Interviewer: The target is a pentapeptide repeat-containing protein from Dadabacteria bacterium, possibly just one domain of it, and the starting design is a 70-residue minibinder.

Target sequence: MRFTYFCPRLRFSDYHWRWDAVADSEHVSKVQEGTAAWNRWREEEPDVIPDLGWANLNGINLDGAVFAKSALKLAFCKGCSMVGADFSEANMRGVNLEGCDLRGAVFRSANLEGAHMLGADLTGADFAGANLKLANFDGAVLRDANLRGAKKLRASQLFHLKELGNLNVSDEILEKVKTQSPHLFE

Starting binder: MNVAEKFLKEGDFSSKAIYSLASFINEKGYQEIAAEILEAWLEKPEENLEEFEELARSLAREFLELERKK

Co-folded model of the target and the binder:
Amino acid sequence: MRFTYFCPRLRFSDYHWRWDAVADSEHVSKVQEGTAAWNRWREEEPDVIPDLGWANLNGINLDGAVFAKSALKLAFCKGCSMVGADFSEANMRGVNLEGCDLRGAVFRSANLEGAHMLGADLTGADFAGANLKLANFDGAVLRDANLRGAKKLRASQLFHLKELGNLNVSDEILEKVKTQSPHLFE
Amino acid sequence: MNVAEKFLKEGDFSSKAIYSLASFINEKGYQEIAAEILEAWLEKPEENLEEFEELARSLAREFLELERKK
Repeated sequence: MRFTYFCPRLRFSDYHWRWDAVADSEHVSKVQEGTAAWNRWREEEPDVIPDLGWANLNGINLDGAVFAKSALKLAFCKGCSMVGADFSEANMRGVNLEGCDLRGAVFRSANLEGAHMLGADLTGADFAGANLKLANFDGAVLRDANLRGAKKLRASQLFHLKELGNLNVSDEILEKVKTQSPHLFE
Repeated sequence: MNVAEKFLKEGDFSSKAIYSLASFINEKGYQEIAAEILEAWLEKPEENLEEFEELARSLAREFLELERKK
């Protein structure tokens, strides 16, 4: 292992994250078997905290999968189907969800800091209590989604949505989005 | 040019460009390099991006060198 792989001017604490980011290979193998196997395993092993950090899960079908309280930091889930998946209280910092089908997904109290949701379908998704600092919603569909109670959300993160009909968000944010992106309000 | 070569030539450090670069590197099997880029992106200081930019370029070059040796 090299202690110098970071720029010399970065803080020393940055070195330790490299070892902590390796997913549990058994957990990755289980999730790749699909939702039914994954959910059964979650029921059989309720005390295990899933660790899928950095995992490459691109393009798989995980509709209805229970990821509550799981670690998904920096995972690659580009183009997945995750309709109705439960991410409550999950650590999803920096997760790549580009182009995902996330209709009805639950993100209550999840950490979505820096999450990349470019072009995702988040129709009906629930973000109550979620940390959305730096989350990228560009091109996303947020029709019927709930952003009320989300933390660290800035209106500018919603300026480039594809659709937002019936979005539940604070009036302050909605007014700013309407001013900057009036085309979204037909 | 591939995504990493384009990144080094154009110097686009937007969120979209960084995630595109990391995704490409990860798809080539270099998960650790991709994660280093994204972790650095998430931890970068708001005031001085030059250190992040130099690190991202360095990691992209490392990826290209490893690919060349394949």

Where does the binder sit?

Designer: On a surface made mostly of loops, where the target's Trp54, Leu74 and Phe76 lie near charged residues such as Lys73 and Arg93. The binder's second and third helices make most of the contacts. All structures here are computed, and every change in binding is a prediction rather than a measurement. Each variant is built on, and compared with, the best design so far, called the reference.

Interviewer: How would you characterise binding with A34P?

Designer: Severely impaired, the prediction says. The binder's Ala34, in the third helix, only grazes the target's Phe76, and with proline the complex cannot be placed reliably. Proline lacks the backbone NH needed for helical hydrogen bonding, so it probably distorts this helix.

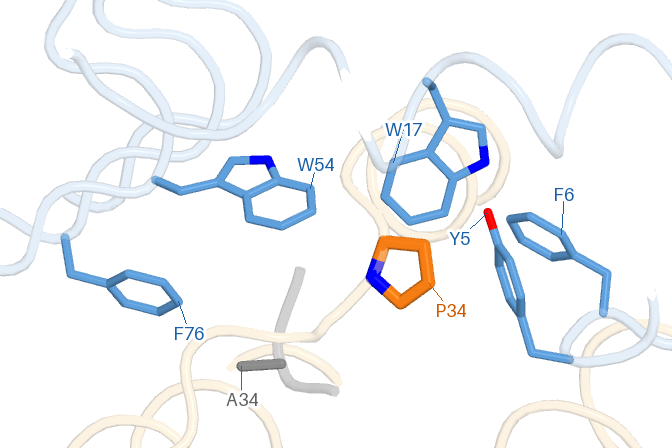
A34P laid onto the earlier design's pose near the target's Trp54 and Phe76, with the old side chain gray, the new one orange and target residues blue. Throughout, dashed lines are the polar contacts of just the one model drawn; only those that persist from model to model count as bonds in the text.

Interviewer: Does S23V+E51L strengthen or weaken the complex?

Designer: It is predicted to weaken it greatly. The binder's Ser23, in the second helix, brushes the target's Phe76, Lys78 and Asn96, while Glu51, in the fourth, rests against the target's Arg9. The variant has no dependable docking arrangement. Both substitutions put hydrocarbon beside positive charges, and either could be responsible.

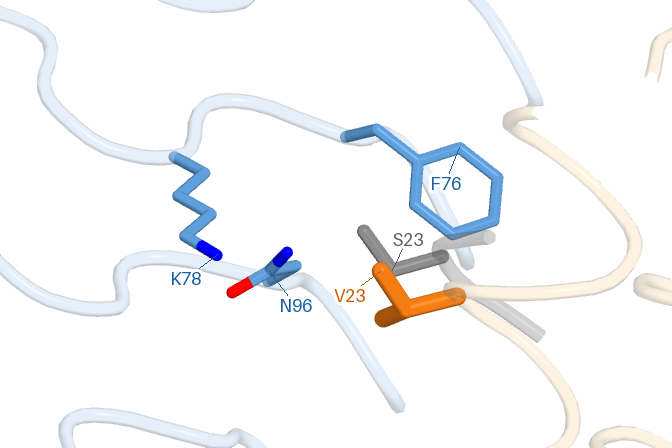
S23V with the target's Phe76, Lys78 and Asn96.

Interviewer: Is E39V a neutral change?

Designer: Yes, predicted binding is about the same. In the third helix, Glu39 lies against the target's Trp17 and forms a salt bridge with its Lys73. Valine gives up the bridge but touches Trp17, Trp54 and Leu74, while the binder's Glu36 loses contact with Trp17 and Arg18. The new nonpolar contacts may offset the losses.

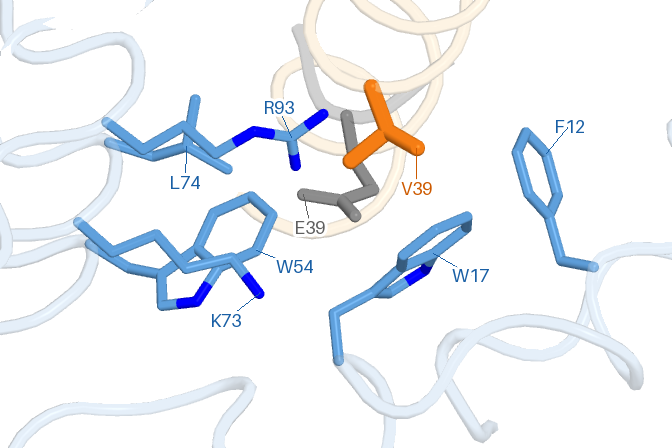
E39V with target residues including Trp17, Trp54, Lys73 and Leu74.

Interviewer: True or false: with L38M, the binder no longer binds as well as the reference.

Designer: False; it is expected to bind about as well. Leu38, in the third helix, nestles against the target's Leu74 and Phe76, whereas methionine only skims Leu74. The binder moves, and its Glu36 leaves the target's Trp17 and Arg18. The contacts don't explain why these losses are tolerated.

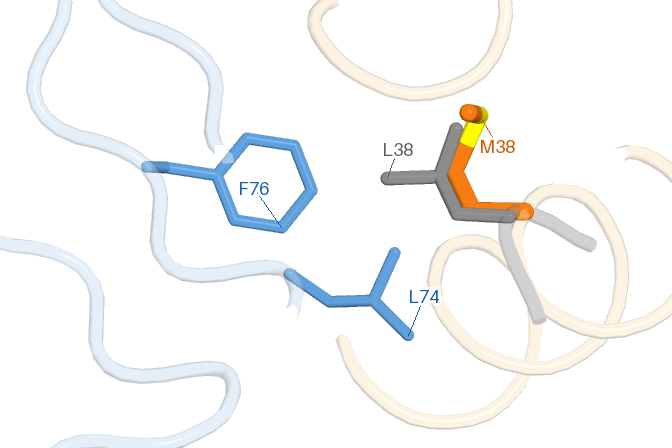
L38M with the target's Leu74 and Phe76.

Interviewer: What happens to the interaction with E32D+E39V?

Designer: Nothing notable; the modelled interaction holds. Glu32, in the third helix, has only slight contact with the target's Arg18, and the shorter aspartate has no lasting partner. Val39 again trades away the Lys73 bridge, this time touching the target's Trp17, Arg18 and Trp54. As the binder resettles, its Trp41 reaches the target's Gly114 and its Glu36 leaves Arg18.

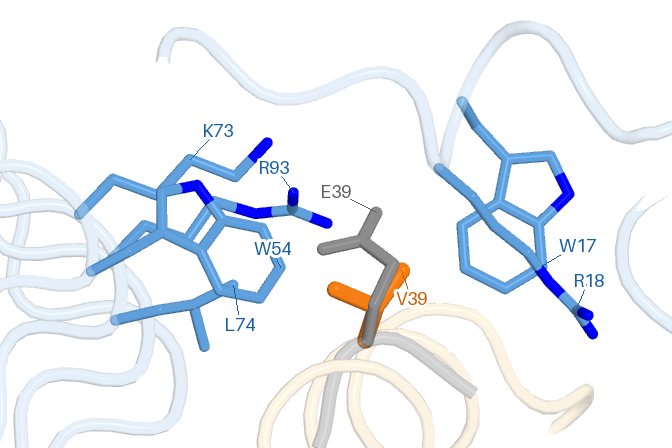
E39V with target residues including Trp17, Arg18, Trp54 and Lys73.

Interviewer: What does E43D do to binding?

Designer: Predicted binding holds steady. Glu43, in the third helix, pairs with the target's Arg93, and aspartate preserves that salt bridge. The binder adjusts its position and its Glu36 loses the target's Trp17. Either length of acidic side chain seems to serve.

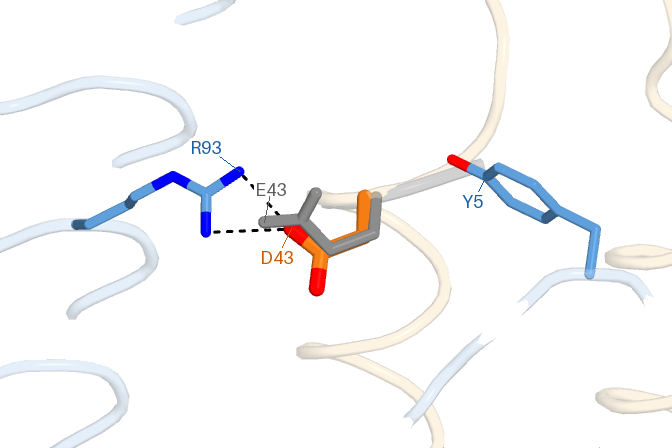
E43D with the target's Arg93 and Tyr5.

Interviewer: How does binding fare with Y19H?

Designer: It is essentially unchanged in the prediction. Tyr19, in the second helix, hydrogen-bonds to the backbone of the target's Gly114 and leans on His116. Histidine, another ring able to donate a hydrogen bond, does both too. The binder repositions, bringing its Trp41 against the target's Gly114 and Leu134, without evident benefit.

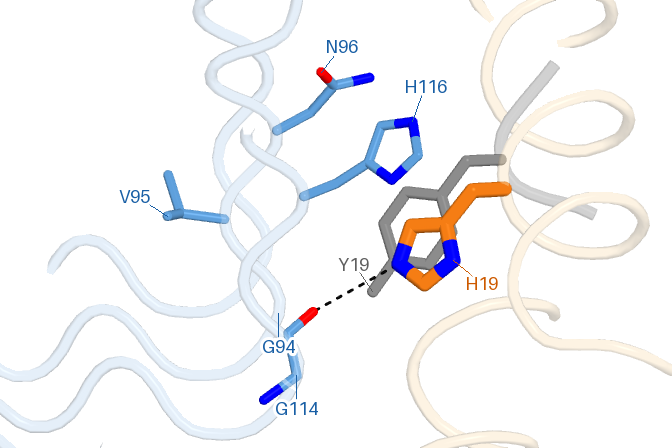
Y19H with target residues including Gly114 and His116.

Interviewer: Does A35R+P45D make the complex stronger or weaker?

Designer: Stronger, by prediction, so this variant becomes the reference. Ala35, in the third helix, touches the target's Trp54; arginine keeps that contact and adds a hydrogen bond to Trp54's backbone. Loop position 45 has no consistent target contact as proline or aspartate. In the altered pose, the binder's Glu39 also meets Trp54, while its Glu36 leaves Trp17. Arginine offers the more visible explanation, but the two substitutions are not separated.

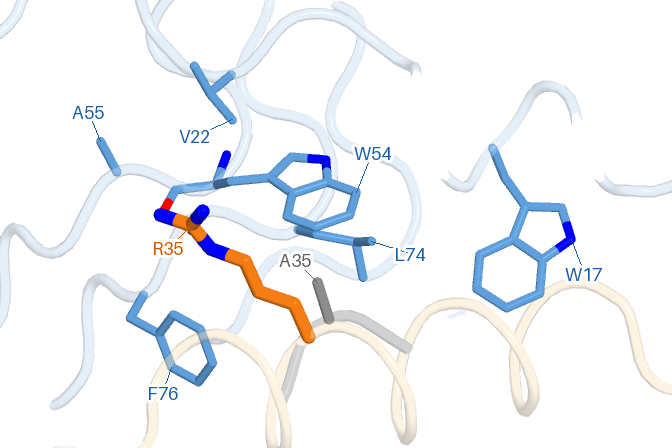
A35R with target residues including Trp54, Leu74 and Phe76.

Interviewer: Is K16R neutral as far as binding goes?

Designer: Yes, the prediction is neutral. Lys16, in the second helix, lies along the target's Leu118, and so does arginine. Both have a hydrocarbon stem beneath a positive tip, and that stem is probably what the leucine uses.

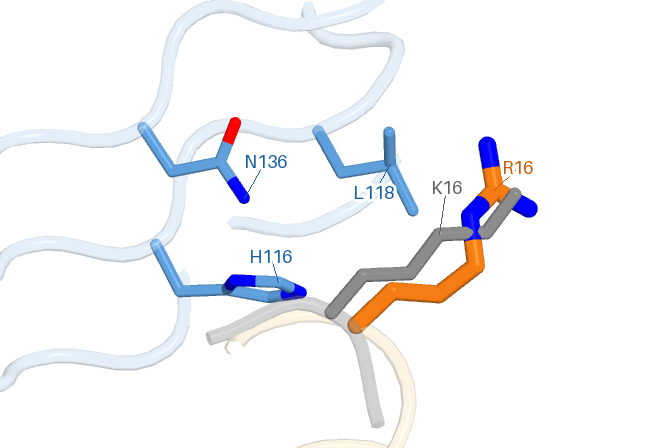
K16R with the target's His116, Leu118 and Asn136.

Interviewer: True or false: A40W binds less well than the reference.

Designer: False; computed binding is comparable. Ala40, in the third helix, has no regular target partner, whereas tryptophan reaches the target's Tyr15. The binder reorients, and its Glu39 gains a hydrogen bond to the target's Trp54. There is room for a large ring, but extra contact need not mean a better design.

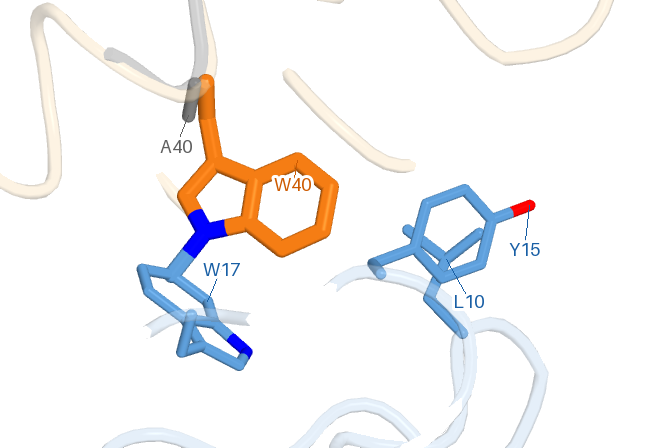
A40W with the target's Leu10, Tyr15 and Trp17.

Interviewer: Say what Q31I+E50P does to the interaction.

Designer: Little; the predicted interaction holds. In this reference, Gln31 of the third helix only lightly touches the target's Trp54, Ala55, Asn56 and Phe76. Isoleucine just grazes Trp54 as the binder moves. Position 50, in the fourth helix, stays clear of the target before and after. Neither original residue appears to contribute much here.

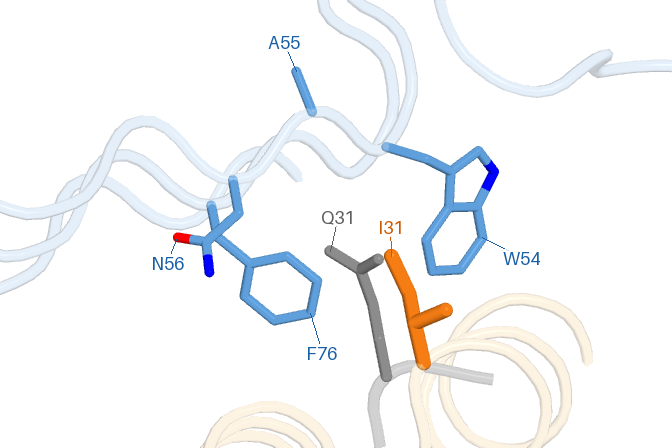
Q31I with the target's Trp54, Ala55, Asn56 and Phe76.

Interviewer: What does Y19F+N26R do to binding?

Designer: It strengthens predicted binding, and both substitutions carry forward. The binder's Tyr19 now hydrogen-bonds to the backbones of the target's Gly94 and Gly114 and touches Asn96 and His116. Phenylalanine forfeits those bonds but sits against Gly94, Asn96 and His116. Further along the second helix, Asn26 contacts the target's Phe76; the longer arginine adds contact with Trp54 and a hydrogen bond to its backbone. The binder settles differently, its Ser15 meeting the target's Asn136 and its Glu39 leaving Trp54. Arginine suits aromatic neighbours, though the gain belongs to the pair.

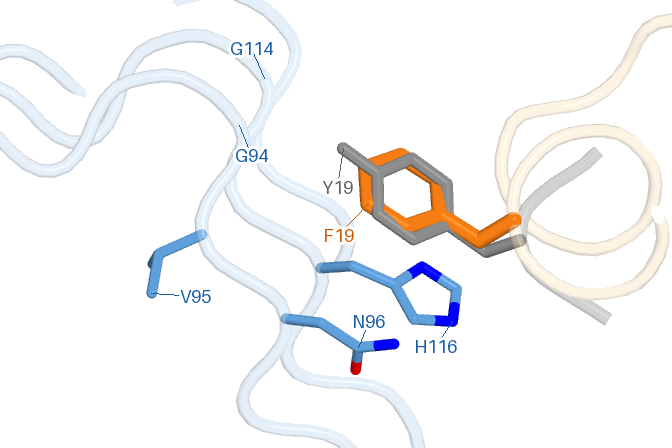
Y19F with target residues including Gly94, Asn96, Gly114 and His116.

Interviewer: Characterise the binding outcome of Q31D.

Designer: Greatly improved in the prediction, making this the reference. The binder's Gln31 by now hydrogen-bonds to the target's Trp54. Aspartate keeps a hydrogen bond and also fits snugly against that residue, and a change in pose lets the binder's Ser23 hydrogen-bond to the target's Lys78. A short, charged acceptor may seat the binder more closely, and its charge may complement the binder's Arg26 and Arg35.

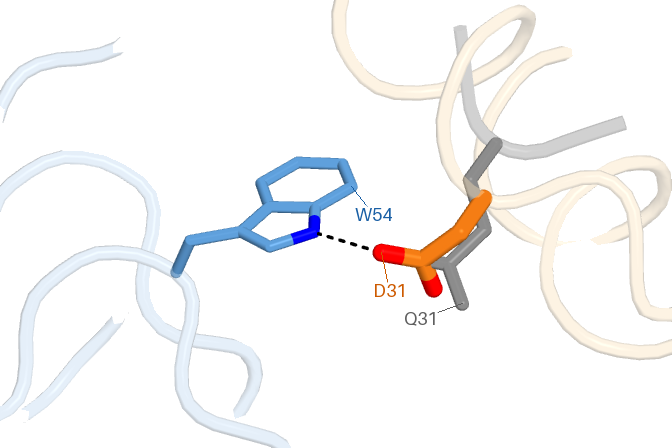
Q31D with the target's Trp54.

Interviewer: Does F19R+N48M strengthen or weaken the complex?

Designer: It weakens the predicted complex sharply. The binder's Phe19 lies against the target's Gly94, Asn96 and His116, while Asn48, in a loop, brushes the target's Leu10. With both replaced, no reliable arrangement emerges. Tyrosine, histidine and phenylalanine all offer a ring at position 19, so losing it is a plausible cause, but N48M cannot be excluded.

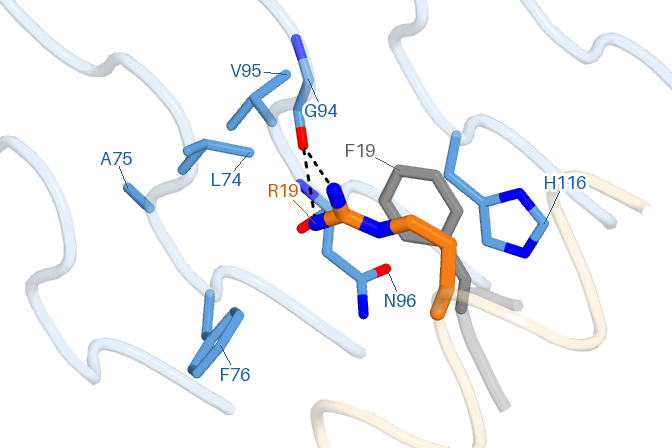
F19R with target residues including Gly94, Asn96 and His116.

Interviewer: Is R26T a neutral change?

Designer: No, it is predicted to be highly detrimental. The binder's Arg26 spans the target's Trp54 and Phe76 and bonds to Trp54's backbone; threonine retains only Phe76. The binder slips, breaking its Asp31 bond to Trp54, its Lys16 contact with Leu118 and its Phe19 contact with Asn96. New links from its Arg35 to Trp54's backbone and its Glu43 to Lys73 don't compensate. Arginine's reach seems to anchor this pose.

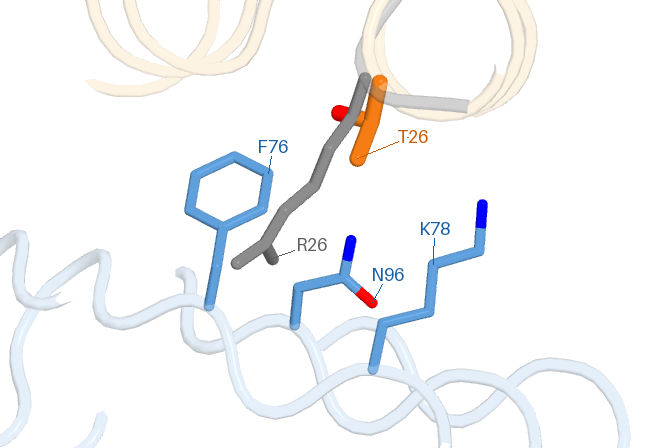
R26T, with the old binder laid onto the new pose, beside the target's Phe76, Lys78 and Asn96.

Interviewer: True or false: with S23L, binding falls below that of the reference.

Designer: True, it is expected to bind less well. The binder's Ser23 hydrogen-bonds to the target's Lys78, whereas leucine merely presses against Lys78 and Phe76. The binder's Asn48 and Phe52 gain contact with the target's Phe12, without making up the difference. A small polar residue probably suits this spot better, which would also fit the earlier variant containing S23V.

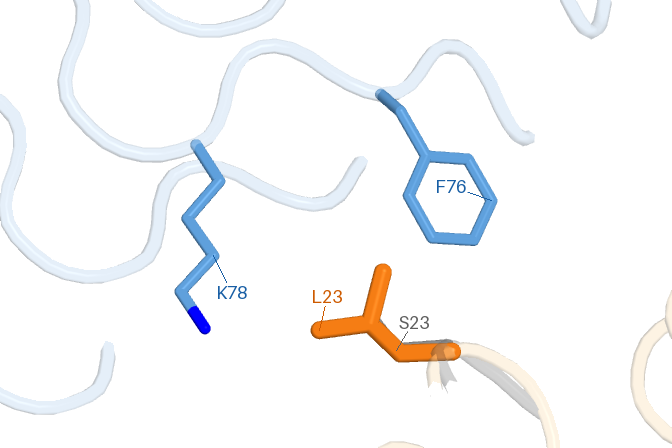
S23L with the target's Phe76 and Lys78.

Interviewer: How does L42N+E62D affect the interaction?

Designer: It loosens the modelled interaction drastically. Leu42, in the third helix, sits against the target's Leu74, Arg93 and Gly94, and Glu62, in the fourth, hydrogen-bonds to the target's Tyr5. The variant cannot be positioned with confidence. Asparagine may suit that hydrophobic contact poorly, or aspartate may fall short of Tyr5, or both.

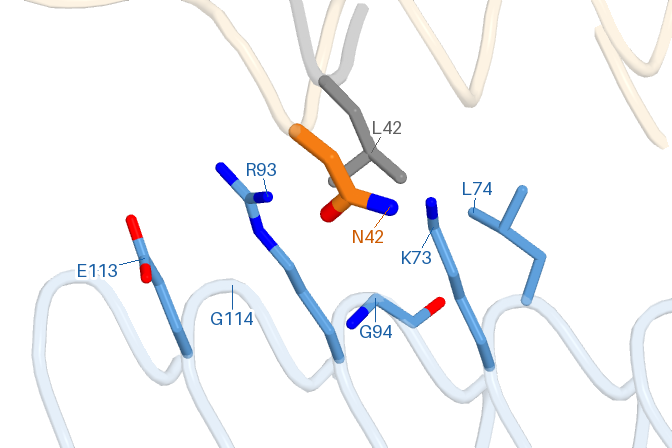
L42N with target residues including Leu74, Arg93 and Gly94.

Interviewer: What does D31R do to binding?

Designer: It weakens predicted binding substantially. The binder's Asp31 hydrogen-bonds to the target's Trp54 and rests against it. Arginine instead forms a salt bridge with the target's Asp20, displacing the binder, whose Ser23 loses its bond to Lys78. The new bridge seems a poor exchange for that closer fit.

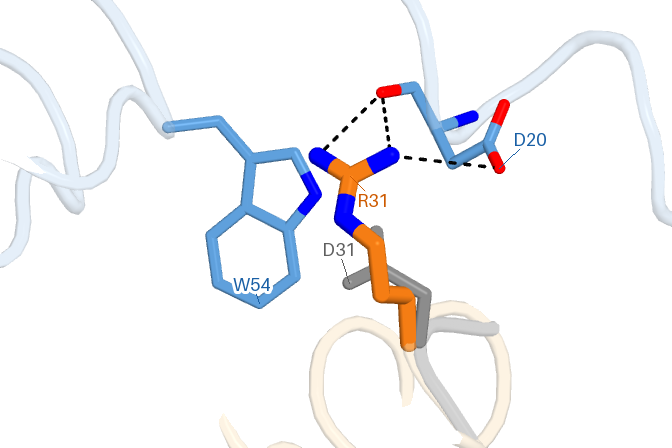
D31R, with the old binder laid onto the new pose, beside the target's Asp20 and Trp54.

Interviewer: Which design is best overall?

Designer: The one carrying Y19F+N26R+Q31D+A35R+P45D. It is predicted to bind far better than the start, with a confidently modelled interface.

Its sequence: MNVAEKFLKEGDFSSKAIFSLASFIREKGYDEIAREILEAWLEKDEENLEEFEELARSLAREFLELERKK

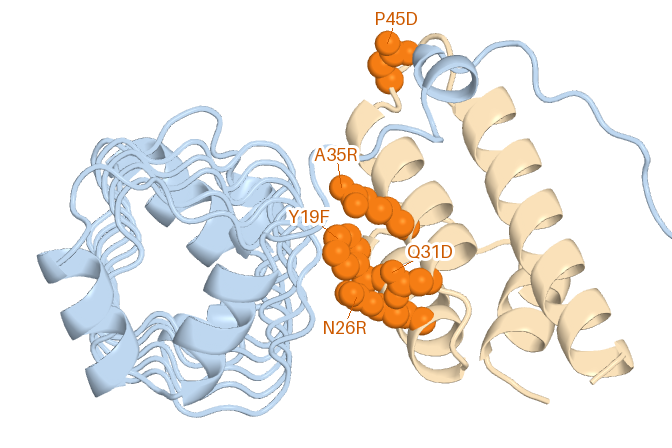
The whole final complex, with the target pale blue, the binder pale orange and side chains that differ from the start as orange spheres.

Interviewer: So what does this target want from a binder?

Designer: The predictions favor surrounding the target's Trp54. On the binder, a long arginine at 26 and a short aspartate at 31 have the clearest support. Arg35, introduced alongside Asp45, touches the target's Trp54 and Trp19 and, in this design, bonds to Asp20's backbone.

They also favor a small hydrogen-bonding residue at binder position 23, facing the target's Lys78. With less direct evidence, they support a ring at 19 against the target's His116, and hydrophobic residues at 38 and 42 against its Leu74. Acids at binder positions 39, 43 and 51 meet the target's Lys73, Arg93 and Arg9, although valine is tolerated at 39. Positions 16 and 40 allow some freedom.

They argue against proline at 34, leucine at 23, threonine at 26 and arginine at 31. An added contact or salt bridge is of little predicted use if it costs the fit around the target's Trp54 and Lys78.